The target is a cohesin domain-containing protein from a Bacillota bacterium. Cohesin domains are best known for binding dockerin domains, a pairing that holds together large cellulose-degrading complexes. The binder is a 63-residue helical miniprotein. Every structure here is a computer model, and every verdict on binding is a prediction drawn from such models; nothing has been measured.

Target sequence: MKRKIIDYTMLLLLIGCSTMAVRADSEADANPVTDLKPPIVINHNEAPVLKTRLGFKSSGRWFSGQVVNLDLFAYNLQDILKFRMDVKYNPEHLRLVYVSRGAFLVEEQGLAEWNGGVIDNQNGRVVNISGIRSQPFSGNETILIRLNFIVTGAGSGQISLENPKIVSSKGIERDFDFTPLQYQIEGEMGIR

Starting binder: QFYEVTFENPEEEKMYQVLKSGDKKAIRKIFKELGMTDQQYEQLKDYSPEQIFQVFKKFMEDQ

Backbone model:
Amino acid sequence: MKRKIIDYTMLLLLIGCSTMAVRADSEADANPVTDLKPPIVINHNEAPVLKTRLGFKSSGRWFSGQVVNLDLFAYNLQDILKFRMDVKYNPEHLRLVYVSRGAFLVEEQGLAEWNGGVIDNQNGRVVNISGIRSQPFSGNETILIRLNFIVTGAGSGQISLENPKIVSSKGIERDFDFTPLQYQIEGEMGIR
Amino acid sequence: QFYEVTFENPEEEKMYQVLKSGDKKAIRKIFKELGMTDQQYEQLKDYSPEQIFQVFKKFMEDQ
Repeated sequence: MKRKIIDYTMLLLLIGCSTMAVRADSEADANPVTDLKPPIVINHNEAPVLKTRLGFKSSGRWFSGQVVNLDLFAYNLQDILKFRMDVKYNPEHLRLVYVSRGAFLVEEQGLAEWNGGVIDNQNGRVVNISGIRSQPFSGNETILIRLNFIVTGAGSGQISLENPKIVSSKGIERDFDFTPLQYQIEGEMGIR
Repeated sequence: QFYEVTFENPEEEKMYQVLKSGDKKAIRKIFKELGMTDQQYEQLKDYSPEQIFQVFKKFMEDQ
């Protein structure tokens, strides 16, 4: 069998030193934690069931020309085996370069199935993204897909899902909340 | 605003210099070595070296 990429180490084999150019938002002032009053009032009845939710972790504040990686998170998944969705975006603002599977489809044992869909940048969508685990997943947070965009326009808009489905190991479609990403794109980005 | 180009290792710097060179055969070879498709190459070939480099870095992280 011939692999398209032989190994990641040819391109990353040296010291990985992450340099984040942003935000160590200093906490302006941590009140002393010596306050002896940290009581938690926990409701003693049945624990509430947390609602399944999909969403993006991004400010959506971008510059034209910027390359953006955007993760679609899923929260509070219980007994989930597969998902599918289309993604919709404004093609005058964004060009989708690729879709990658997220951690949801990374299993220690078994073989997940992954389909990154068909990208249609003329109409601003990717259709038929899907993933199927071999074993059901339950967890508070995971990533379903990763989207890599190049920002090509300016203005405001949103990235949304079309026809998203989250399906349990028993074939039951699970209800969930979804929040589209609202973005604001400003002028061109230069090189320093 | 300006795009920052940073390198975590000498291999990243070498990749960026190939992109800056405009050598289409060498650039195409990088795409193939990363496992990117011909369609992805066609989408990216007209973007700046800095933009392509950022796509490469993210693609490698996402694998």

The site is mostly a face of β-strands. Val67, Val97 and Ile150 offer greasy surface, Tyr98 adds an aromatic ring, and Arg95 and Arg146 bring positive charge. Exposed strand backbone, as at Gly65 and Val67, can also take hydrogen bonds. The binder covers this face mainly with helix 4, helped by the end of helix 3, the loop after it and the N-terminal strand-like loop. The starting design is the first incumbent.

### Variant 1: Q1S, N9Q, V55S, M60H

In the incumbent, Gln1 lies against the target's Phe63 and Met189 and pairs backbone to backbone with Gly190. Val55, on helix 4, packs on Val67 and Ile150, while Met60 near that helix's end reaches Tyr8. Asn9 has no steady contact. Together the four substitutions are predicted to impair binding severely, so the incumbent stays. The model settles on no trustworthy pose, leaving no new contacts to read. Polar Ser55 probably suits the greasy Val67 and Ile150 less well, but the blame cannot be divided.

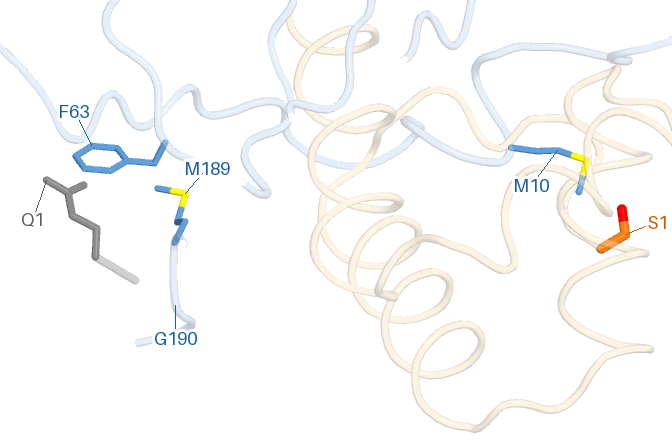
Q1S, with the variant laid onto the earlier design's pose, near target residues Met10, Phe63, Met189 and Gly190; the old side chain is gray, the new one orange and the target blue. Here and below, any dashes link polar atoms that lie close in one sampled model; the text counts only contacts that most of the models share.

### Variant 2: Y3W, E4Y, G35Y, V55F

Tyr3, in the N-terminal loop, packs on Gln66, Val67 and Met189, and its side chain hydrogen-bonds to the backbone of Val67. Val55 fills the space by Val67 and Ile150. Glu4 and Gly35 touch nothing steadily. This variant, too, is predicted to impair binding by a wide margin, and the incumbent holds. Its pose is too uncertain to interpret. Four larger side chains arrive at once, so crowding is a plausible cause, though not one that can be pinned to any position.

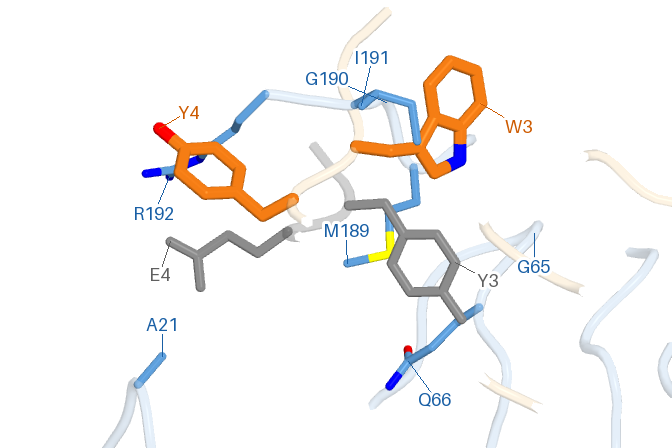
Y3W and E4Y, with the variant laid onto the earlier design's pose, near target residues Gly65, Gln66, Met189 and Gly190.

### Variant 3: E8I

Glu8 sits in a loop just before helix 1 and makes no steady contact with the target. Replacing it with isoleucine is predicted to impair binding, and the incumbent is kept. Ile8 makes no steady contact either, but the pose shifts: Val55 gains Tyr98, while Gln1 leaves Phe63 and Tyr3 loses its hydrogen bond to Val67's backbone. That lost bond may account for part of the drop; the contacts at position 8 itself explain nothing.

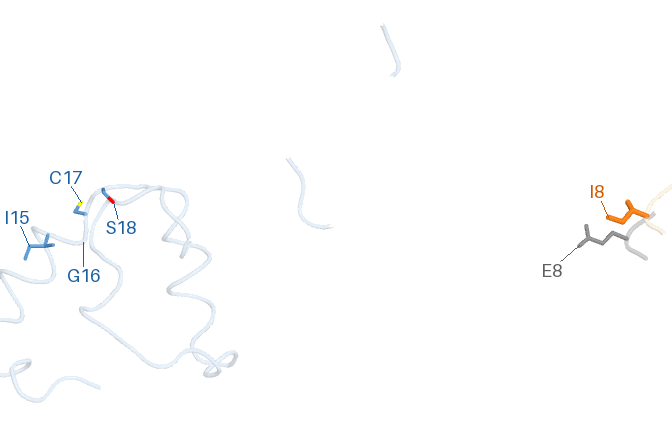
E8I near target residues Ile15, Gly16, Cys17 and Ser18.

### Variant 4: Y3F, E4R, E8D, Y47K

Here Tyr3 loses only its hydroxyl, and Tyr47, in the loop before helix 4, becomes a lysine. Tyr47 packs on Arg95 and Ile150 in the incumbent; Glu4 and Glu8 have no steady partner. Binding is predicted to be severely impaired, and none of the four substitutions is carried forward. No dependable pose emerges. Lysine would put a positive charge beside the target's Arg95, a likely source of repulsion, but the other changes may contribute.

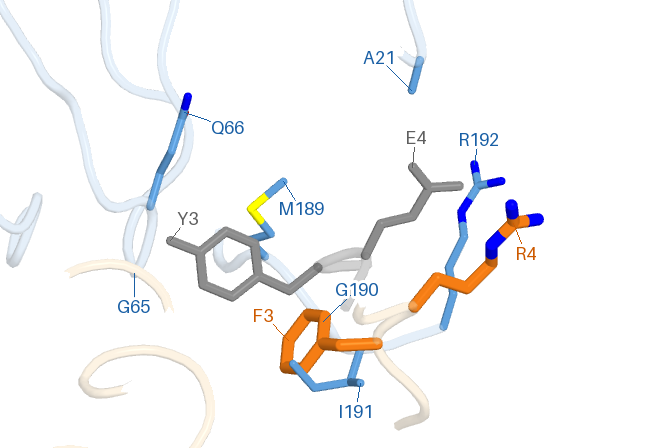
Y3F and E4R, with the variant laid onto the earlier design's pose, near target residues Gly65, Gln66, Met189 and Gly190.

### Variant 5: D62S

Asp62, near the end of helix 4, hydrogen-bonds to Tyr98, packs on it, and forms a salt bridge with Arg146. Serine in its place is predicted to impair binding greatly, so the aspartate remains. Ser62 hydrogen-bonds to Ser100 instead, and the shifted pose brings Val55 onto Tyr98 and Lys58 onto Val67 and Val68. These gains do not seem to make up for the negative charge, which serine cannot supply to Arg146.

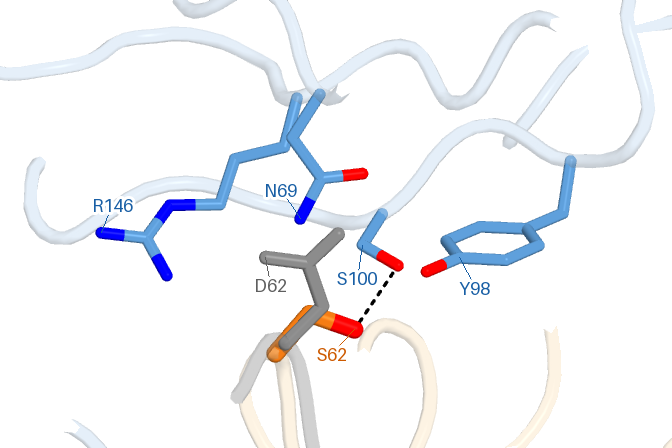
D62S near target residues Asn69, Tyr98, Ser100 and Arg146.

### Variant 6: F59M

Phe59, on helix 4, packs on Tyr98, and its backbone hydrogen-bonds to the same residue. The substitution to methionine is predicted to impair binding, and the incumbent survives. Met59 keeps both contacts. Elsewhere Phe2 gains Phe63 and Met189, and Tyr47 gains a hydrogen bond to Arg95, but Tyr3 loses its bond to Val67's backbone and Asp62 no longer packs on Tyr98. A flexible, non-aromatic side chain is perhaps a poorer match for Tyr98's ring.

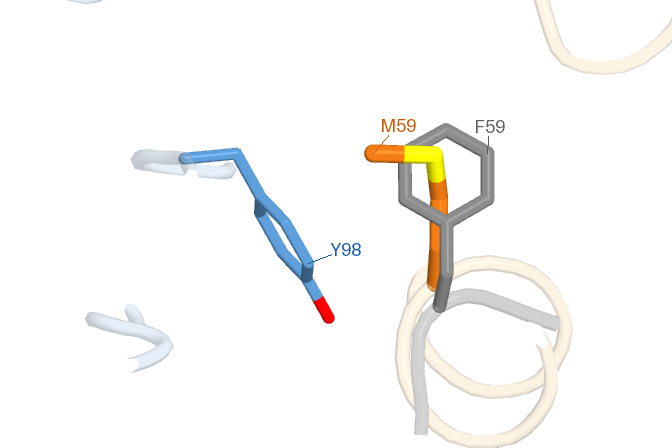
F59M near target residue Tyr98.

### Variant 7: F2R

Phe2, in the N-terminal loop, lies against Gly190 and Ile191 near the target's C-terminal end. With arginine there, predicted binding is about the same, and the incumbent is retained. Arg2 finds no steady contact, and the pose moves. The small effect suggests that Phe2's contacts contribute little to the predicted strength.

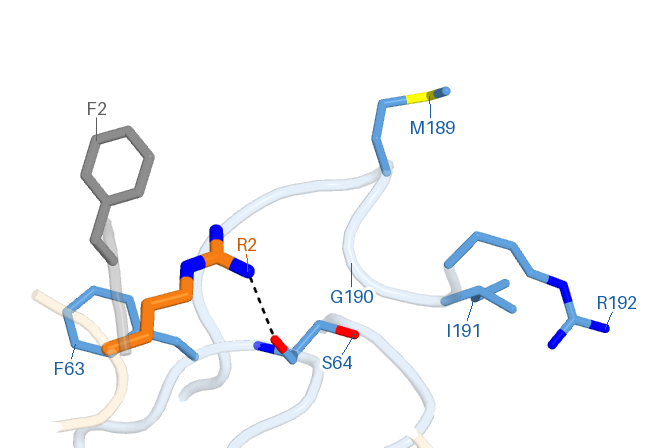
F2R near target residues Phe63, Ser64, Met189, Gly190 and Ile191.

### Variant 8: E33D

Glu33, on helix 2, only grazes Ile5 on the target. Shortening it to aspartate leaves predicted binding essentially level, so the incumbent stands. Asp33 has no steady contact, and Gln1 drops Phe63 as the pose shifts. The charge is unchanged and the position is peripheral, which fits the flat result.

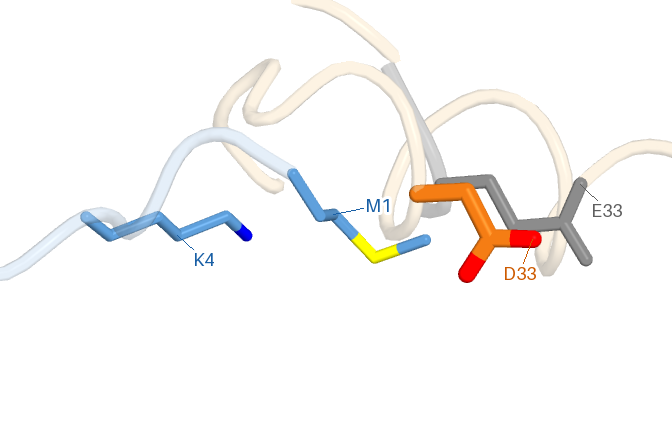
E33D near target residues Met1 and Lys4.

### Variant 9: F59E

This variant returns to Phe59 and its packing on Tyr98, now placing a negative charge there. It is predicted to impair binding drastically, and Phe59 stays in the incumbent. The model offers no reliable pose. Glutamate gives up the aromatic, greasy surface that phenylalanine presents to Tyr98, a probable reason for the loss.

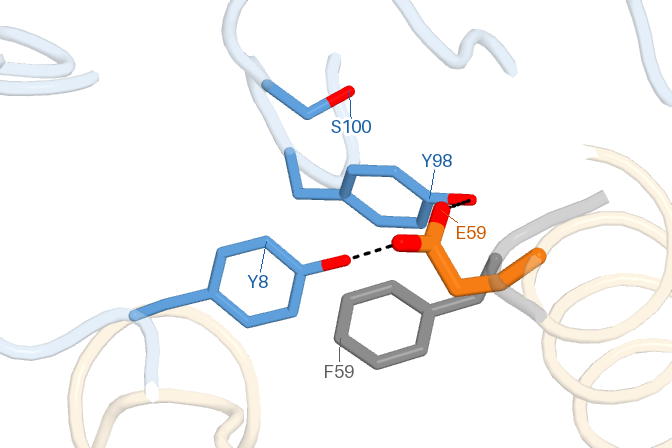
F59E near target residues Tyr8, Tyr98 and Ser100.

### Variant 10: P10A, E11Q, K58R, E61K

Lys58, on helix 4, packs on Asn69 and hydrogen-bonds through its backbone to Tyr98. Glu61 brushes Tyr8, and the two helix 1 residues, Pro10 and Glu11, touch nothing steadily. As a set, the substitutions are predicted to leave binding about where it was, and none is adopted. Arg58 keeps the old contacts and adds a salt bridge with Asp71, but it also lies close to the like-charged Arg146. Those two effects may offset each other. Lys61 makes no steady contact, and Phe2 gains Phe63 as Gln1 loses it.

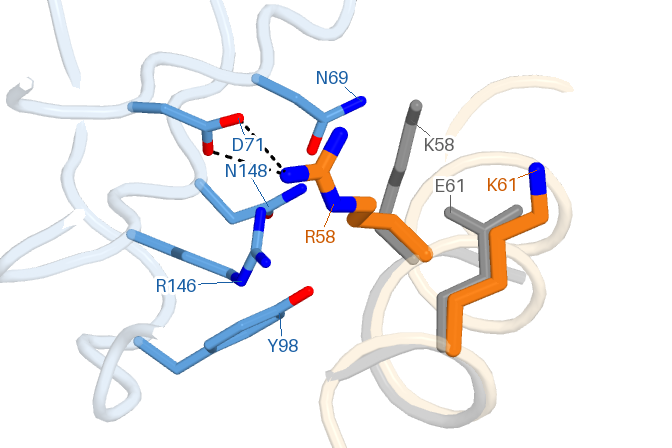
K58R and E61K, with the old binder laid onto the new pose, near target residues Asn69, Asp71, Tyr98, Arg146 and Asn148.

### Variant 11: Q51M

Gln51, at the start of helix 4, uses its side chain to hydrogen-bond to the backbone of Gly65 and also packs on Val67. Methionine is predicted to impair binding, so the incumbent keeps its glutamine. Met51 packs on Gly65 and Ile150, and Gln43 picks up a hydrogen bond to Asn121, while Gln1 leaves Phe63. The likely cost is the bond to Gly65, which methionine's side chain cannot replace.

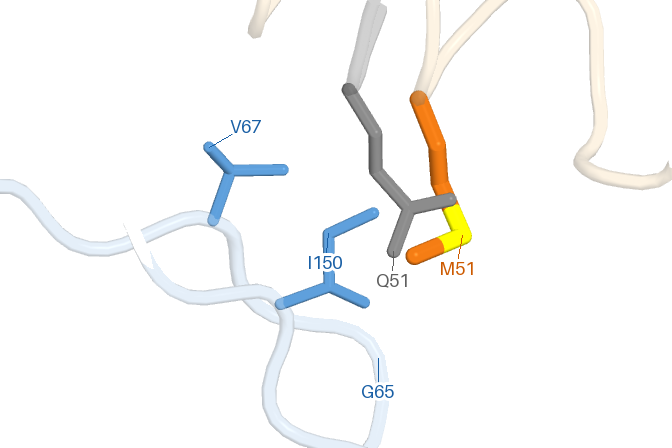
Q51M near target residues Gly65, Val67 and Ile150.

### Variant 12: L44F

Leu44, on helix 3, packs on Val97. Exchanging it for the bulkier phenylalanine is predicted to impair binding severely; leucine stays. No pose can be trusted for the variant. Since both residues are greasy, size or shape is a more likely problem than polarity.

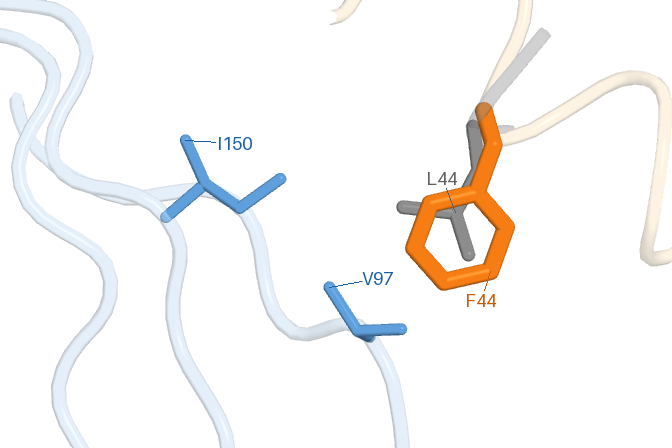
L44F, with the variant laid onto the earlier design's pose, near target residues Val97 and Ile150.

### Variant 13: Q1G, N9K, L34V, Q43N

Gln1 still has its contacts with Phe63, Met189 and Gly190, and Gln43, on helix 3, lightly touches a group that includes Arg95, Leu96 and Asn121. Asn9 and Leu34 have no steady contact. The combination is predicted to bind about as well as the incumbent, which remains in place. Gly1 merely grazes Gly190, whereas Asn43 hydrogen-bonds to Arg95 and to the backbone of Leu96. Tyr47 also bonds to Arg95, and Val55 reaches Tyr98 and Asn148. Gains around Asn43 may be balancing losses at the N-terminus.

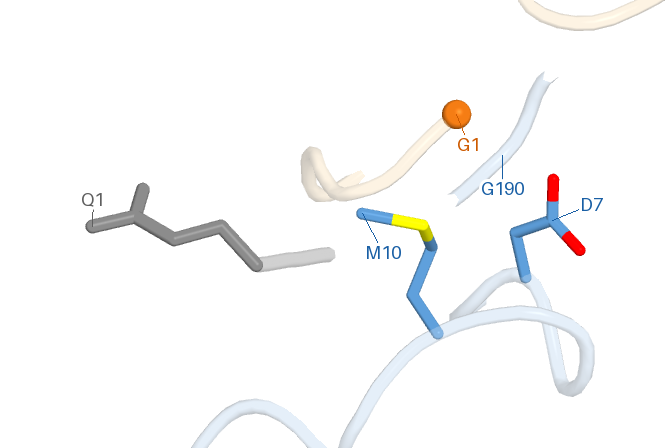
Q1G, with the old binder laid onto the new pose, near target residues Asp7, Met10 and Gly190.

### Variant 14: K58N

Lys58 is changed again, this time alone and to a shorter, neutral side chain; the incumbent's lysine packs on Asn69 and bonds through its backbone to Tyr98. The substitution is predicted to improve binding, and K58N is carried forward in a new incumbent. Asn58 keeps both contacts in a shifted pose. Removing a positive charge from the neighborhood of Arg146 is a plausible benefit, consistent with the flat result when arginine kept that charge.

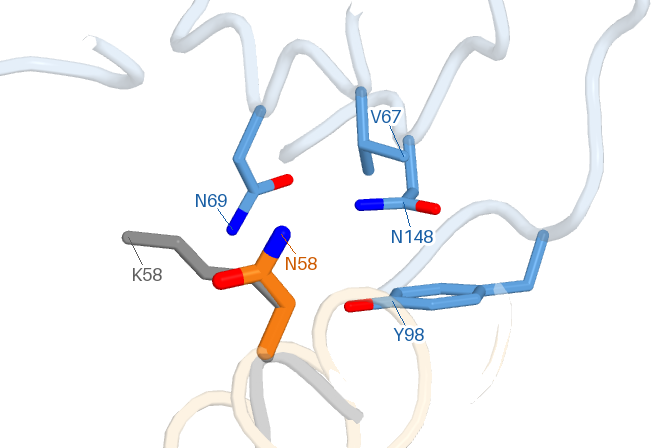
K58N, with the old binder laid onto the new pose, near target residues Val67, Asn69, Tyr98 and Asn148.

### Variant 15: F2L, E4D, F59H, E61L

In the new incumbent, Phe2 grazes Ile5, Glu4 packs on Lys4, Glu61 skims Arg146, and Phe59 holds its place on Tyr98. The four substitutions together are predicted to impair binding severely, so the incumbent with Asn58 continues. Leu2 packs on Gly65, Asp4 loses its contact, and His59 and Leu61 keep theirs. Asp62 even gains Ser100. The contacts do not explain so large a drop, though histidine's more polar ring may suit Tyr98 less than phenylalanine's.

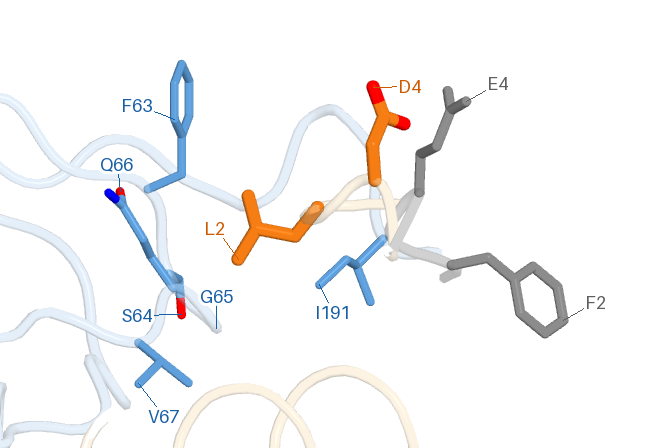
F2L and E4D, with the old binder laid onto the new pose, near target residues Phe63, Ser64, Gly65, Gln66 and Val67.

### Variant 16: D38E, Q40N, Q43N, Y47F

Three of these substitutions lie on helix 3. Gln40 hydrogen-bonds to the backbone of Val97, Gln43 lightly touches Arg95, Leu96 and Asn121, and Asp38 has no steady contact. Tyr47, in the following loop, packs on Arg95 and Ile150. The set is predicted to improve binding, and all four join K58N in the incumbent. Asn40 keeps its bond; Asn43 bonds through its backbone to Arg95 and through its side chain to Asn121. Phe47 adds Thr152 to its packing, Gln39 gains Ile119, including a bond to its backbone, and Val55 reaches Asn148. The added polar contacts along helix 3 probably help, but no single substitution can claim the gain.

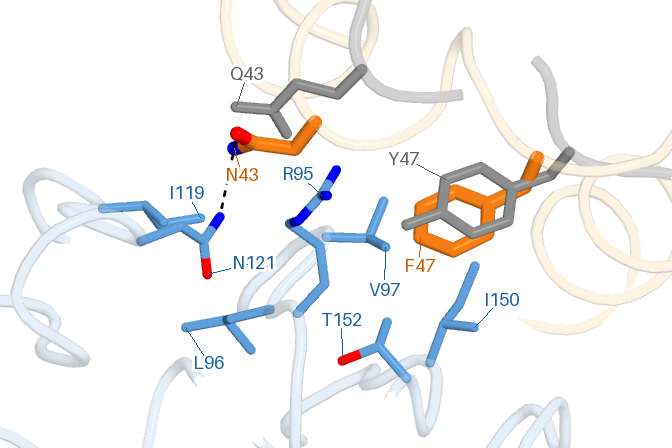
Q43N and Y47F near target residues Arg95, Leu96, Val97, Ile119, Asn121, Ile150 and Thr152.

### The overall best

The last incumbent is the best design overall. It carries D38E, Q40N, Q43N, Y47F and K58N, and its predicted binding is far better than the starting design's.

Final binder: QFYEVTFENPEEEKMYQVLKSGDKKAIRKIFKELGMTEQNYENLKDFSPEQIFQVFKNFMEDQ

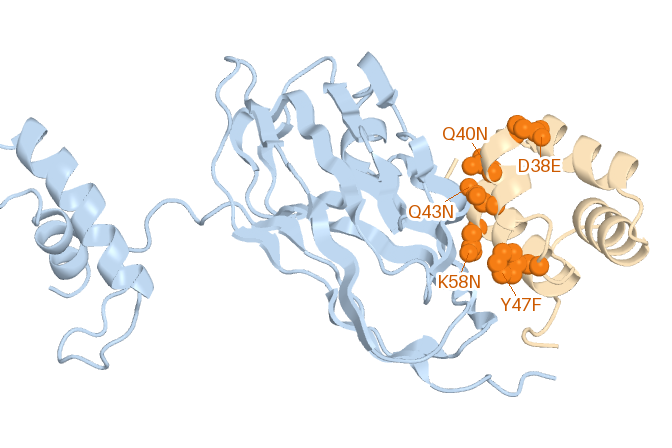
The whole final complex, with the target pale blue, the binder pale orange and the side chains that differ from the start shown as orange spheres.

### What this target wants from a binder

The predictions favor a helix 4 that is greasy in the middle and polar where the target is polar. Position 59 carries much of the interface and favors phenylalanine against Tyr98: methionine and glutamate are each predicted to be worse alone, and histidine appears only in a losing set. Position 62 calls for a negative charge to meet Arg146. Position 51 favors glutamine, whose side chain bonds to Gly65's backbone. At position 58, neutral asparagine is favored over lysine, and arginine shows no advantage in its set.

On helix 3, leucine at 44 suits Val97, and phenylalanine is best avoided. Short amides at 40 and 43 are compatible with the best prediction, bonding to Val97's backbone and to Asn121, though their separate worth is untested. Position 47 seems to want an aromatic side chain beside Arg95 and Ile150; lysine there appears only in a losing set.

Tyrosine at 3 and valine at 55 are sensible to keep, since every set that changes them fares badly, but neither has been tested alone. The far N-terminus looks more forgiving: arginine at position 2 costs little. Lack of contact is no guarantee of freedom, however, as isoleucine at position 8 shows. Above all, the predictions advise against adding positive charge near Arg95 and Arg146, or trading away side chains that bond to the strand backbone.